User: The target is Rof, a transcriptional antiterminator from Gammaproteobacteria: MTDDYRPVACSQHEAYEYAVLRQSMLDLNWHDEGGNRCRARVVPIDVVTRDRAEYLVVKQEDKVIRSIRLDRIIEAREVAGGEGQLDR

The starting nanobody, numbered sequentially like the target, is: EVQLQASGGGLVQAGGSLRLSCAASGRTSSIFLLAWFRQAPGKEREFVTAIIWSKDETSYTDSVKGRFTISRDNAKNTVYLEMNSLKPEDTAVYYCATTELRDGPQAGPEKDYDYWGQGTQVTVSS

Structure prediction before any mutation:
């Protein structure tokens, strides 16, 4: 009962939706449901709402699909292959 | 509960094509992902491809990219696997499986999938 989702700021939600639109690779840090720190490079696929929680759906290594609660994401940085694609 | 029925397997010559179907019934609104796995004789079951149930977003293992296409027919609650340019190495029992959206890892190793269909045999002769 104490694991209820807490919505992130509207601006942060919009930033994730924009990242999905751009299909930019992200260097993502988050906590899993056990509180462990996780980090991966991912491509954001979608932002979905289900059961009163919001999730970032990502693809890791062009094959593994993951869903991550938005309120557990610590940091998301755009990763670029060239200078013009580096996170600003 | 979700029930899955895989079909469409058979014997085909190398270079040929087959289409597999996976029909879903029951609580289909709860499905997040549908995936195809395969198991060749003497090998572990391996991931082949997946599609998000509500969105045409797909994932493929490297060995099938460009040859296999996963697609969905919403009206029939059915997912298809179009297999082209088949090789003897594609010979296996093919299984479809689904998972619900949940906190934590979703699509990945077979342990993350909640419901499984019976397999359908695909045999590719040289």
């Amino acid at each position: 009962m104490t694991d209820d989702y807490r919505p992130v700021a509207c601006s942060q939600h919009e930033a994730y939706e924009y990242a999905v639109l751009r299909q930019s690779m992200l260097d993502l840090n988050w906590h899993d449901e056990g509180g462990n720190r996780c980090r991966a490079r991912v491509v954001p696929i979608d932002v979905v709402t289900r059961d009163r929680a919001e999730y970032l759906v990502v693809k890791q290594e062009d094959k593994v699909i993951r869903s991550i609660r938005l309120d557990r994401i610590i940091e998301a940085r755009e990763v670029a292959g060239g200078e013009g694609q580096l996170d600003r | 509960e979700v029930q899955l029925q895989a079909s469409g397997g058979g014997l085909v010559q190398a270079g040929g094509s087959l289409r597999l179907s996976c029909a879903a019934s029951g609580r289909t609104s709860s499905i997040f992902l549908l995936a195809w796995f395969r198991q060749a004789p003497g090998k572990e079951r391996e991931f082949v491809t997946a599609i998000i149930w509500s969105k045409d977003e797909t994932s493929y293992t490297d060995s099938v990219k460009g040859r296999f296409t996963i697609s969905r027919d919403n009206a029939k609650n059915t997912v298809y696997l179009e297999m082209n340019s088949l090789k003897p190495e594609d010979t296996a029992v093919y299984y479809c499986a689904t998972t619900e959206l949940r906190d934590g890892p979703q699509a990945g190793p077979e342990k993350d999938y909640d419901y499984w269909g019976q397999g359908t045999q695909v045999t590719v002769s040289s």

Expert: Every structure and binding effect discussed here is a computer prediction, not a measurement.

User: Round 1 makes the nanobody substitutions F32->W and S59->T. F32 rests on target V57, while S59 touches target K63 and hydrogen-bonds to its backbone. What happens?

Expert: The pair is predicted to be harmless but no better, so the starting design remains the baseline. W32 spreads across target V57, I65, R66 and S67. T59 meets target I65 and keeps the hydrogen bond, probably because it retains a small side chain with a hydroxyl.

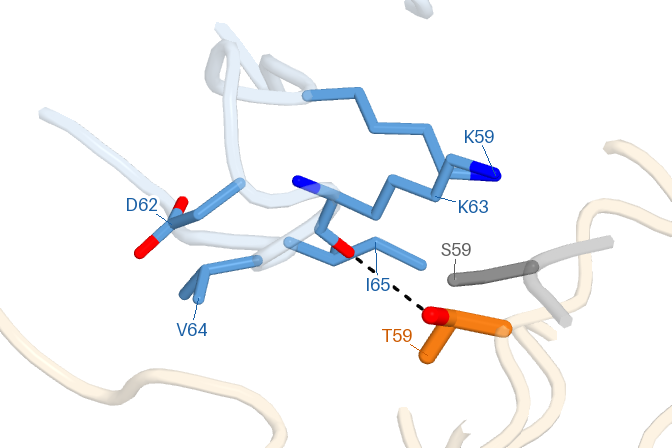
S59->T is shown with the old side chain gray, the new one orange, and target K59, K63 and I65 among the blue residues. The close-ups each come from a single predicted structure, whose polar contacts are dashed; the text goes by what most predictions agree on, which may be fewer bonds.

User: Round 2 tries S30->W and G104->T. S30 only grazes target R50, and G104 brushes target E33 and S67.

Expert: The prediction is essentially level, and the baseline stays. W30 lies against target R50 and T104 hydrogen-bonds to target R66, but binder A107 loses its hold on target I65, which may cancel any benefit.

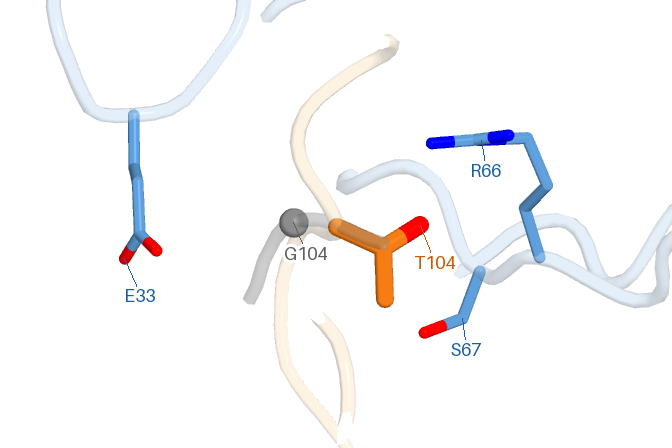
G104->T appears beside target E33, R66 and S67.

User: What about F32->P and K55->H in round 3? F32 contacts target V57, and K55 hydrogen-bonds to the backbone of target I45.

Expert: The pair comes out behind in the prediction and is dropped. No reliable pose emerges, so contacts cannot explain why. Proline may distort CDR1, or histidine may fall short of the lysine's bonding partner.

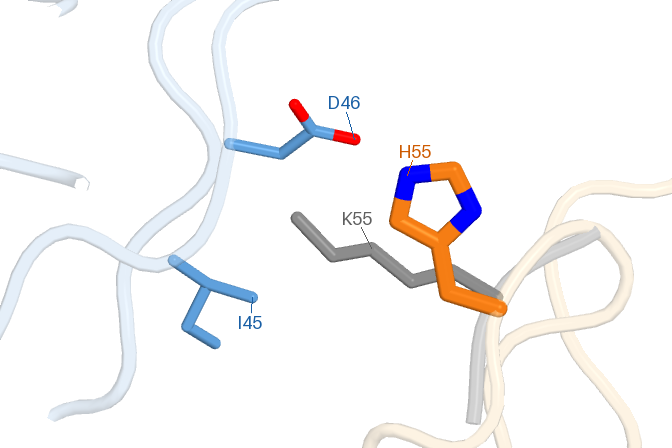
K55->H is overlaid on the earlier pose, near target I45 and D46.

User: Round 4 makes Q106->K and D112->E in CDR3. Q106 leans on target R66, while D112 has no consistent contact.

Expert: The modelled interface improves, and both substitutions enter the baseline. K106 touches target V64 and R66, despite sharing the arginine's charge. Binder D103 and G104 gain hydrogen bonds to the backbones of target R69 and S67, respectively. The loop may sit better, though neither substitution can be credited alone.

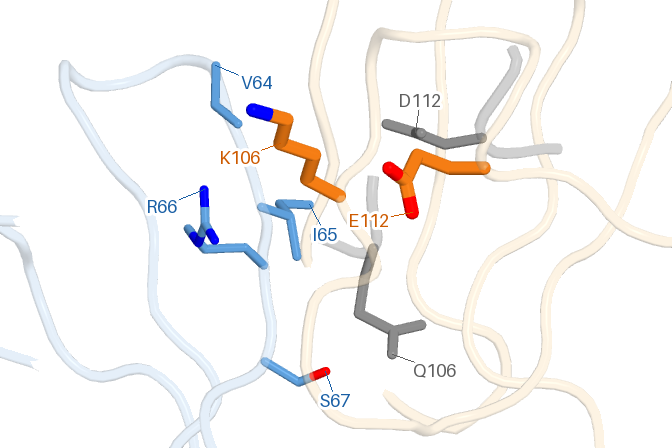
Q106->K and D112->E are shown with target V64 through S67.

User: Round 5 pairs L101->G with P105->E. L101 nestles among target V48, R50 and Y55, and P105 bonds backbone to backbone with target S67.

Expert: A large predicted loss rules the pair out, and the binder cannot be placed with confidence. Removing leucine plausibly empties a hydrophobic contact site, although the glutamate may contribute.

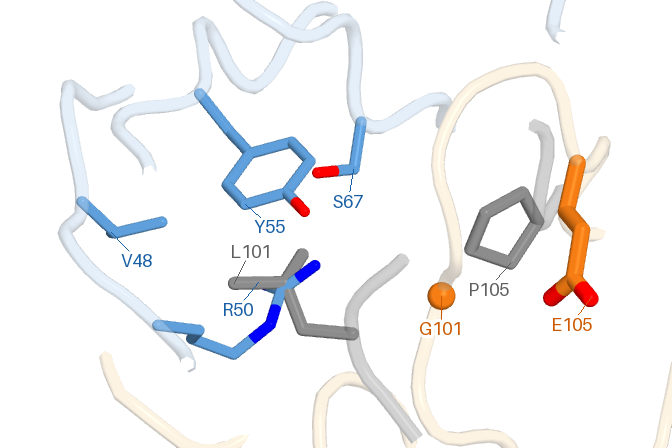
L101->G and P105->E appear with target V48, R50, Y55 and S67.

User: Round 6 brings E57->T and A107->R. E57 touches target I45 and forms a salt bridge with target K59, while A107 shares a backbone hydrogen bond with target I65.

Expert: These are expected to hurt, and neither is kept. The pose shifts, with T57 hydrogen-bonding to target D46 and R107 finding no stable partner. Losing the salt bridge, the backbone bond or both could be responsible.

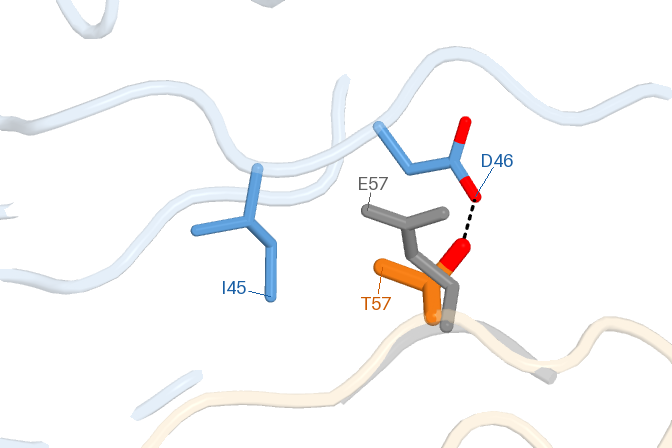
E57->T is shown near target I45 and D46, with the old binder overlaid on the new pose.

User: Round 7 is P105->V alone, at the residue whose backbone pairs with target S67. How does it fare?

Expert: It comes out far ahead in the prediction and becomes the baseline. V105 keeps that pairing, and both it and binder G104 add backbone hydrogen bonds to target S67. Unlike proline, valine has a backbone NH to donate and favors an extended shape, which probably suits lying alongside a target strand.

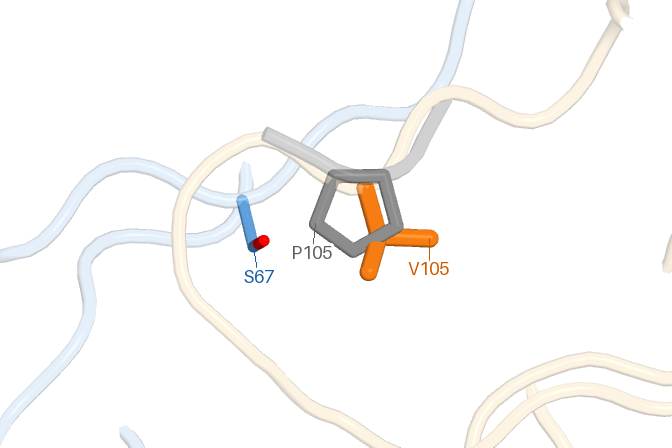
P105->V is drawn beside target S67.

User: Round 8 combines S59->D and A107->V. Both old residues touch target I65; S59 also bonds to the target backbone at K63, and A107 at I65.

Expert: The modelled interface deteriorates sharply, so the baseline holds. In a shifted pose, D59 forms a salt bridge with target K63, and the backbone of V107 pairs with that residue instead of target I65. Binder T58 loses its bond to target K59. The new contacts seem a poor trade for the original alignment.

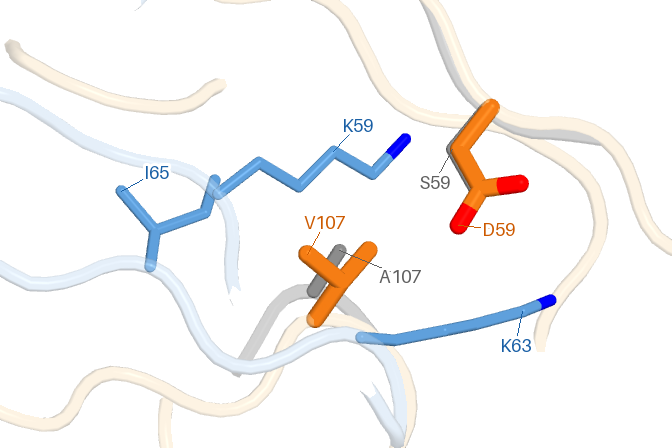
S59->D and A107->V appear with target K59, K63 and I65, with the old binder overlaid on the new pose.

User: Round 9 tries S59->Y by itself, replacing the serine that bonds to target K63 and touches target I65.

Expert: This is predicted to be very harmful and is discarded. Y59 touches both residues but lacks the hydrogen bond, and binder L33 loses contact with target I65. The ring probably carries its hydroxyl too far out and crowds its neighbors.

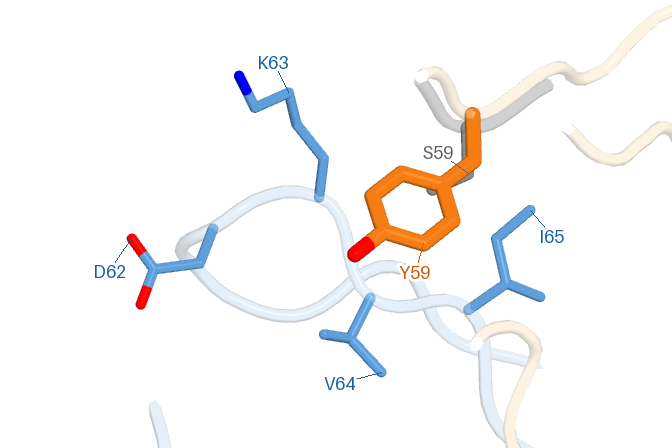
S59->Y is shown against target D62 through I65.

User: And F32->Y in round 10? F32 now lies against target V57 and S67.

Expert: It is a predicted loss, so phenylalanine stays. Y32 keeps target V57 but loses S67. Size alone is an unlikely cause, since tryptophan is tolerated in round 1; the added hydroxyl may be unwelcome on this largely nonpolar patch.

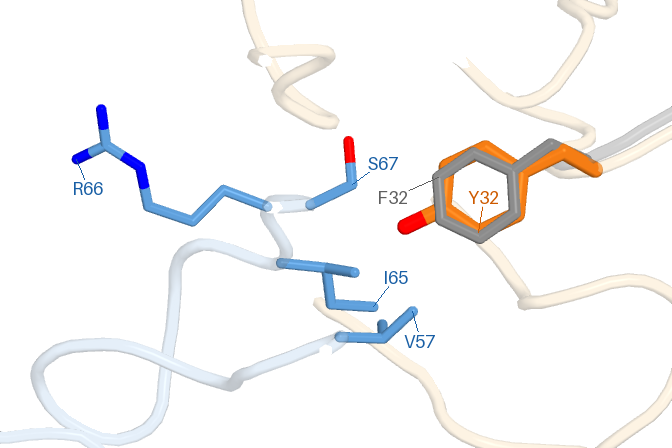
F32->Y appears with target V57, I65, R66 and S67.

User: Round 11 makes D103->I. D103 forms a salt bridge with target R72, touches target R69 and hydrogen-bonds to its backbone.

Expert: The variant falls far behind in the prediction and is set aside. It has no trustworthy pose. Isoleucine's side chain can supply neither the charge nor the hydrogen bond, which suggests that these help anchor CDR3.

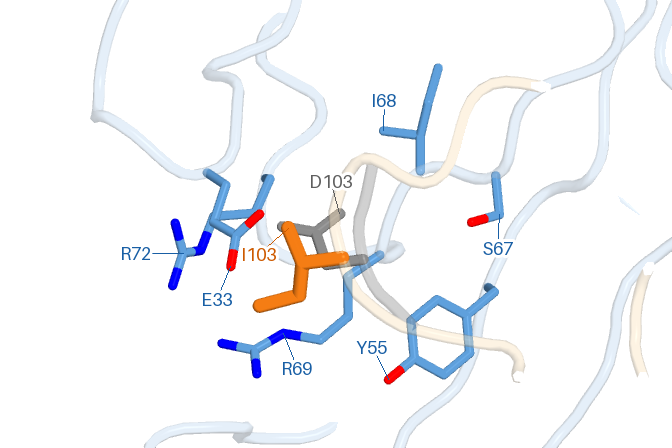
D103->I is drawn with target residues including E33, R69 and R72.

User: Round 12 joins F32->W with L33->K. F32 contacts target V57 and S67, and L33 rests on target I65.

Expert: Together they are expected to hurt badly, leaving the baseline unchanged. No dependable pose is found. Given tryptophan's tolerance in round 1, a charged lysine against hydrophobic target I65 is the likelier cause, though it is not tested alone.

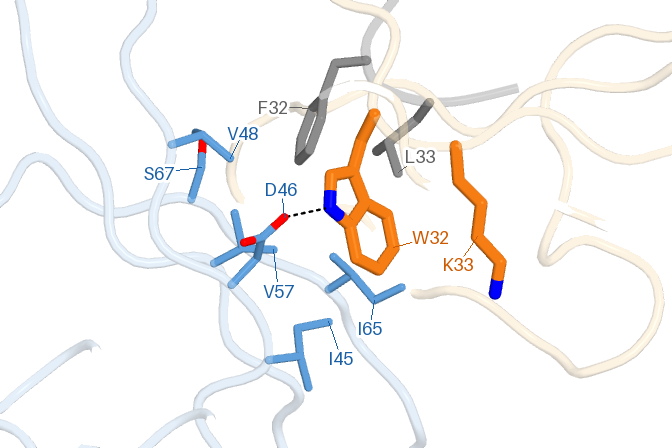
F32->W and L33->K are shown with target residues including V57, I65 and S67.

User: Round 13 restores glutamine with K106->Q. K106 sits against target R66, positive charge beside positive charge.

Expert: The change is predicted to be neutral, and K106 stays. Q106 still touches target R66, so removing the repulsion seems to matter little. Lysine appears dispensable in this baseline, which leaves the source of round 4's gain unsettled.

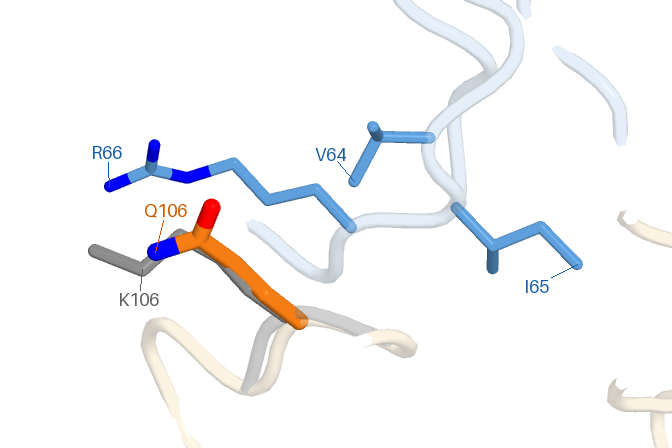
K106->Q appears beside target V64, I65 and R66.

User: Round 14 tries I52->E and R102->H. I52 contacts target I65, and the backbone of R102 bonds to target S67.

Expert: The predicted loss is large, and both are dropped. H102 preserves the backbone bond, but E52 gives up target I65 and sits near negatively charged target D46. Binder K55 also lets go of target I45. Trading hydrophobic contact for repulsion is a plausible cause, though histidine's share is unknown.

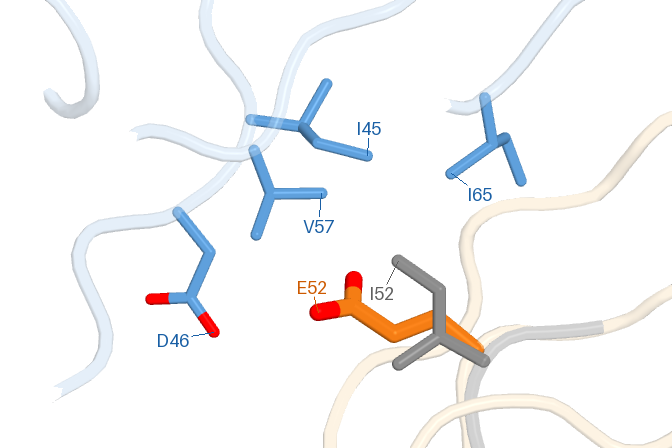
I52->E is shown among target I45, D46, V57 and I65.

User: What of L101->E and K106->Y in round 15? L101 touches target V48, R50 and Y55, and K106 touches target R66.

Expert: The modelled interface deteriorates greatly, so neither carries forward. E101 keeps target R50 and Y55 and bonds to S67, but loses V48. Y106 covers target V64 and R66. Binder S30, D103 and G104 lose hydrogen bonds. As in round 5, the result may reflect a need for leucine's nonpolar bulk, but neither round isolates it.

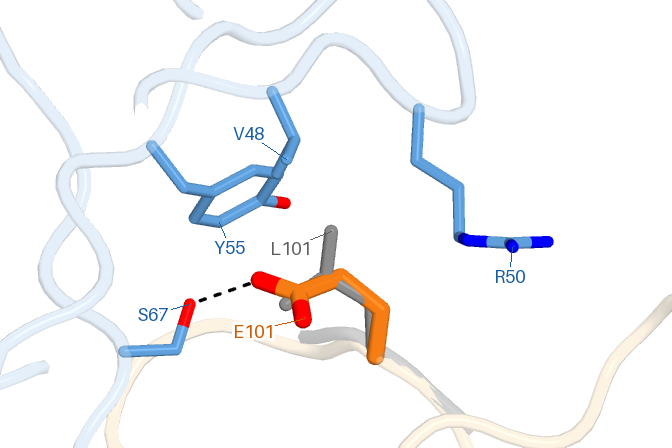
L101->E is drawn with target V48, R50, Y55 and S67.

User: Round 16 makes S59->W, again at the serine that bonds to target K63 and touches target I65.

Expert: Tryptophan is predicted to be strongly harmful, and serine remains. W59 reaches target K59, K63 and I65 without the hydrogen bond, while binder L33 and I52 both lose target I65. Like tyrosine, it seems too bulky for this site.

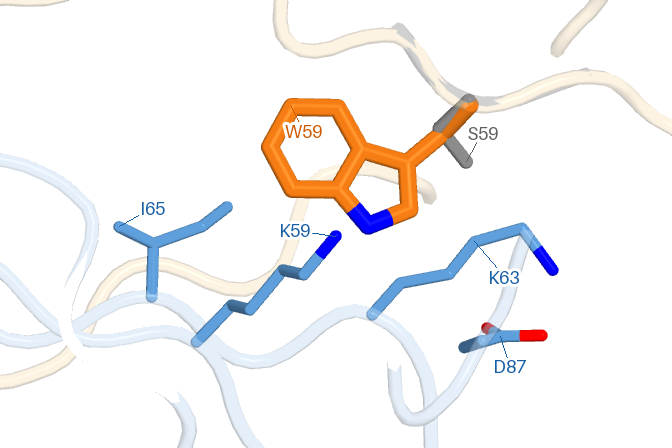
S59->W appears with target K59, K63, I65 and D87, with the old binder overlaid on the new pose.

User: Round 17 is A107->D. A107 rests on target I65 and pairs with its backbone.

Expert: This comes out behind in the prediction and is not kept. D107 loses both contacts and merely skims target R66, and binder I52 also parts from target I65. A charged group probably fits poorly beside that hydrophobic residue.

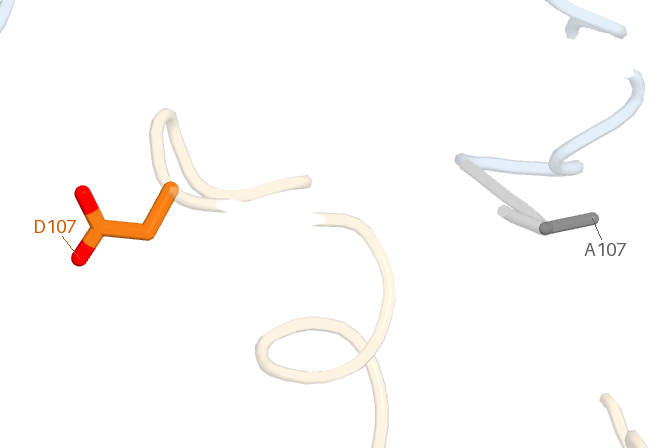
A107->D is shown with the old binder overlaid on the new pose and no target residue near enough to draw.

User: Round 18 tries A107->S, replacing the same alanine that touches and bonds to target I65.

Expert: It is a predicted gain and becomes the baseline. S107 keeps both contacts and adds a side-chain hydrogen bond to the backbone of target I65. Binder K65 also gains a salt bridge with target D62. Serine seems small enough to preserve the alignment while putting its hydroxyl to use.

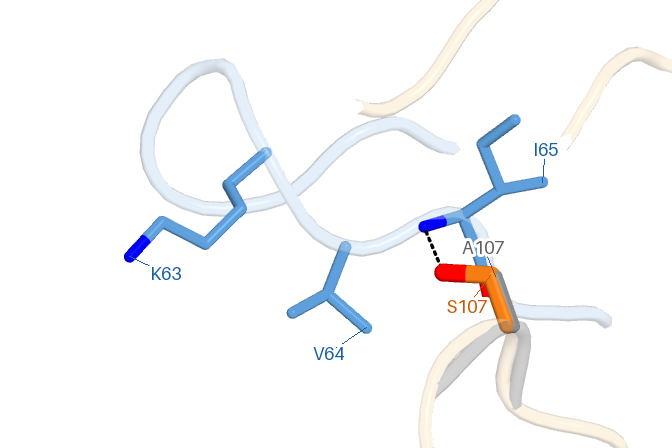
A107->S is drawn beside target K63, V64 and I65.

User: Which design is best overall?

Expert: The one carrying P105->V, Q106->K, A107->S and D112->E comes out far ahead of the start in the prediction, with a confidently modelled interface.

Its sequence is: EVQLQASGGGLVQAGGSLRLSCAASGRTSSIFLLAWFRQAPGKEREFVTAIIWSKDETSYTDSVKGRFTISRDNAKNTVYLEMNSLKPEDTAVYYCATTELRDGVKSGPEKEYDYWGQGTQVTVSS

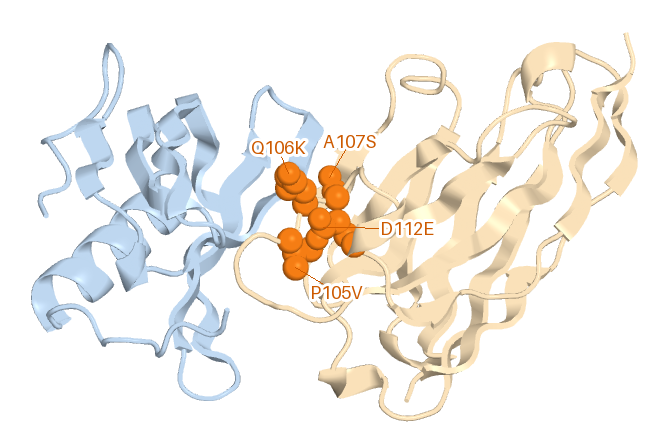
The final complex shows the target in pale blue and the binder in pale orange, with side chains that differ from the start as orange spheres.

User: What does this target want from a binder?

Expert: The predictions favor a CDR3 that hydrogen-bonds along the target strand from I65 to R69. In the binder, that means valine over proline at 105, a small serine at 107, and aspartate at 103 facing target R69 and R72. Position 106 accepts lysine or glutamine.

They also favor nonpolar binder residues on the target's exposed sheet: F32 on V57, L33 and I52 on I65, and L101 on V48 and Y55, though the evidence for L33, I52 and L101 comes from paired substitutions. Binder position 59 suits serine, or apparently threonine, bonding to the backbone of target K63.

The changes expected to hurt are large rings at 59, tyrosine at 32, loss of the aspartate at 103, and charges at 107 or, less certainly, at the nonpolar positions.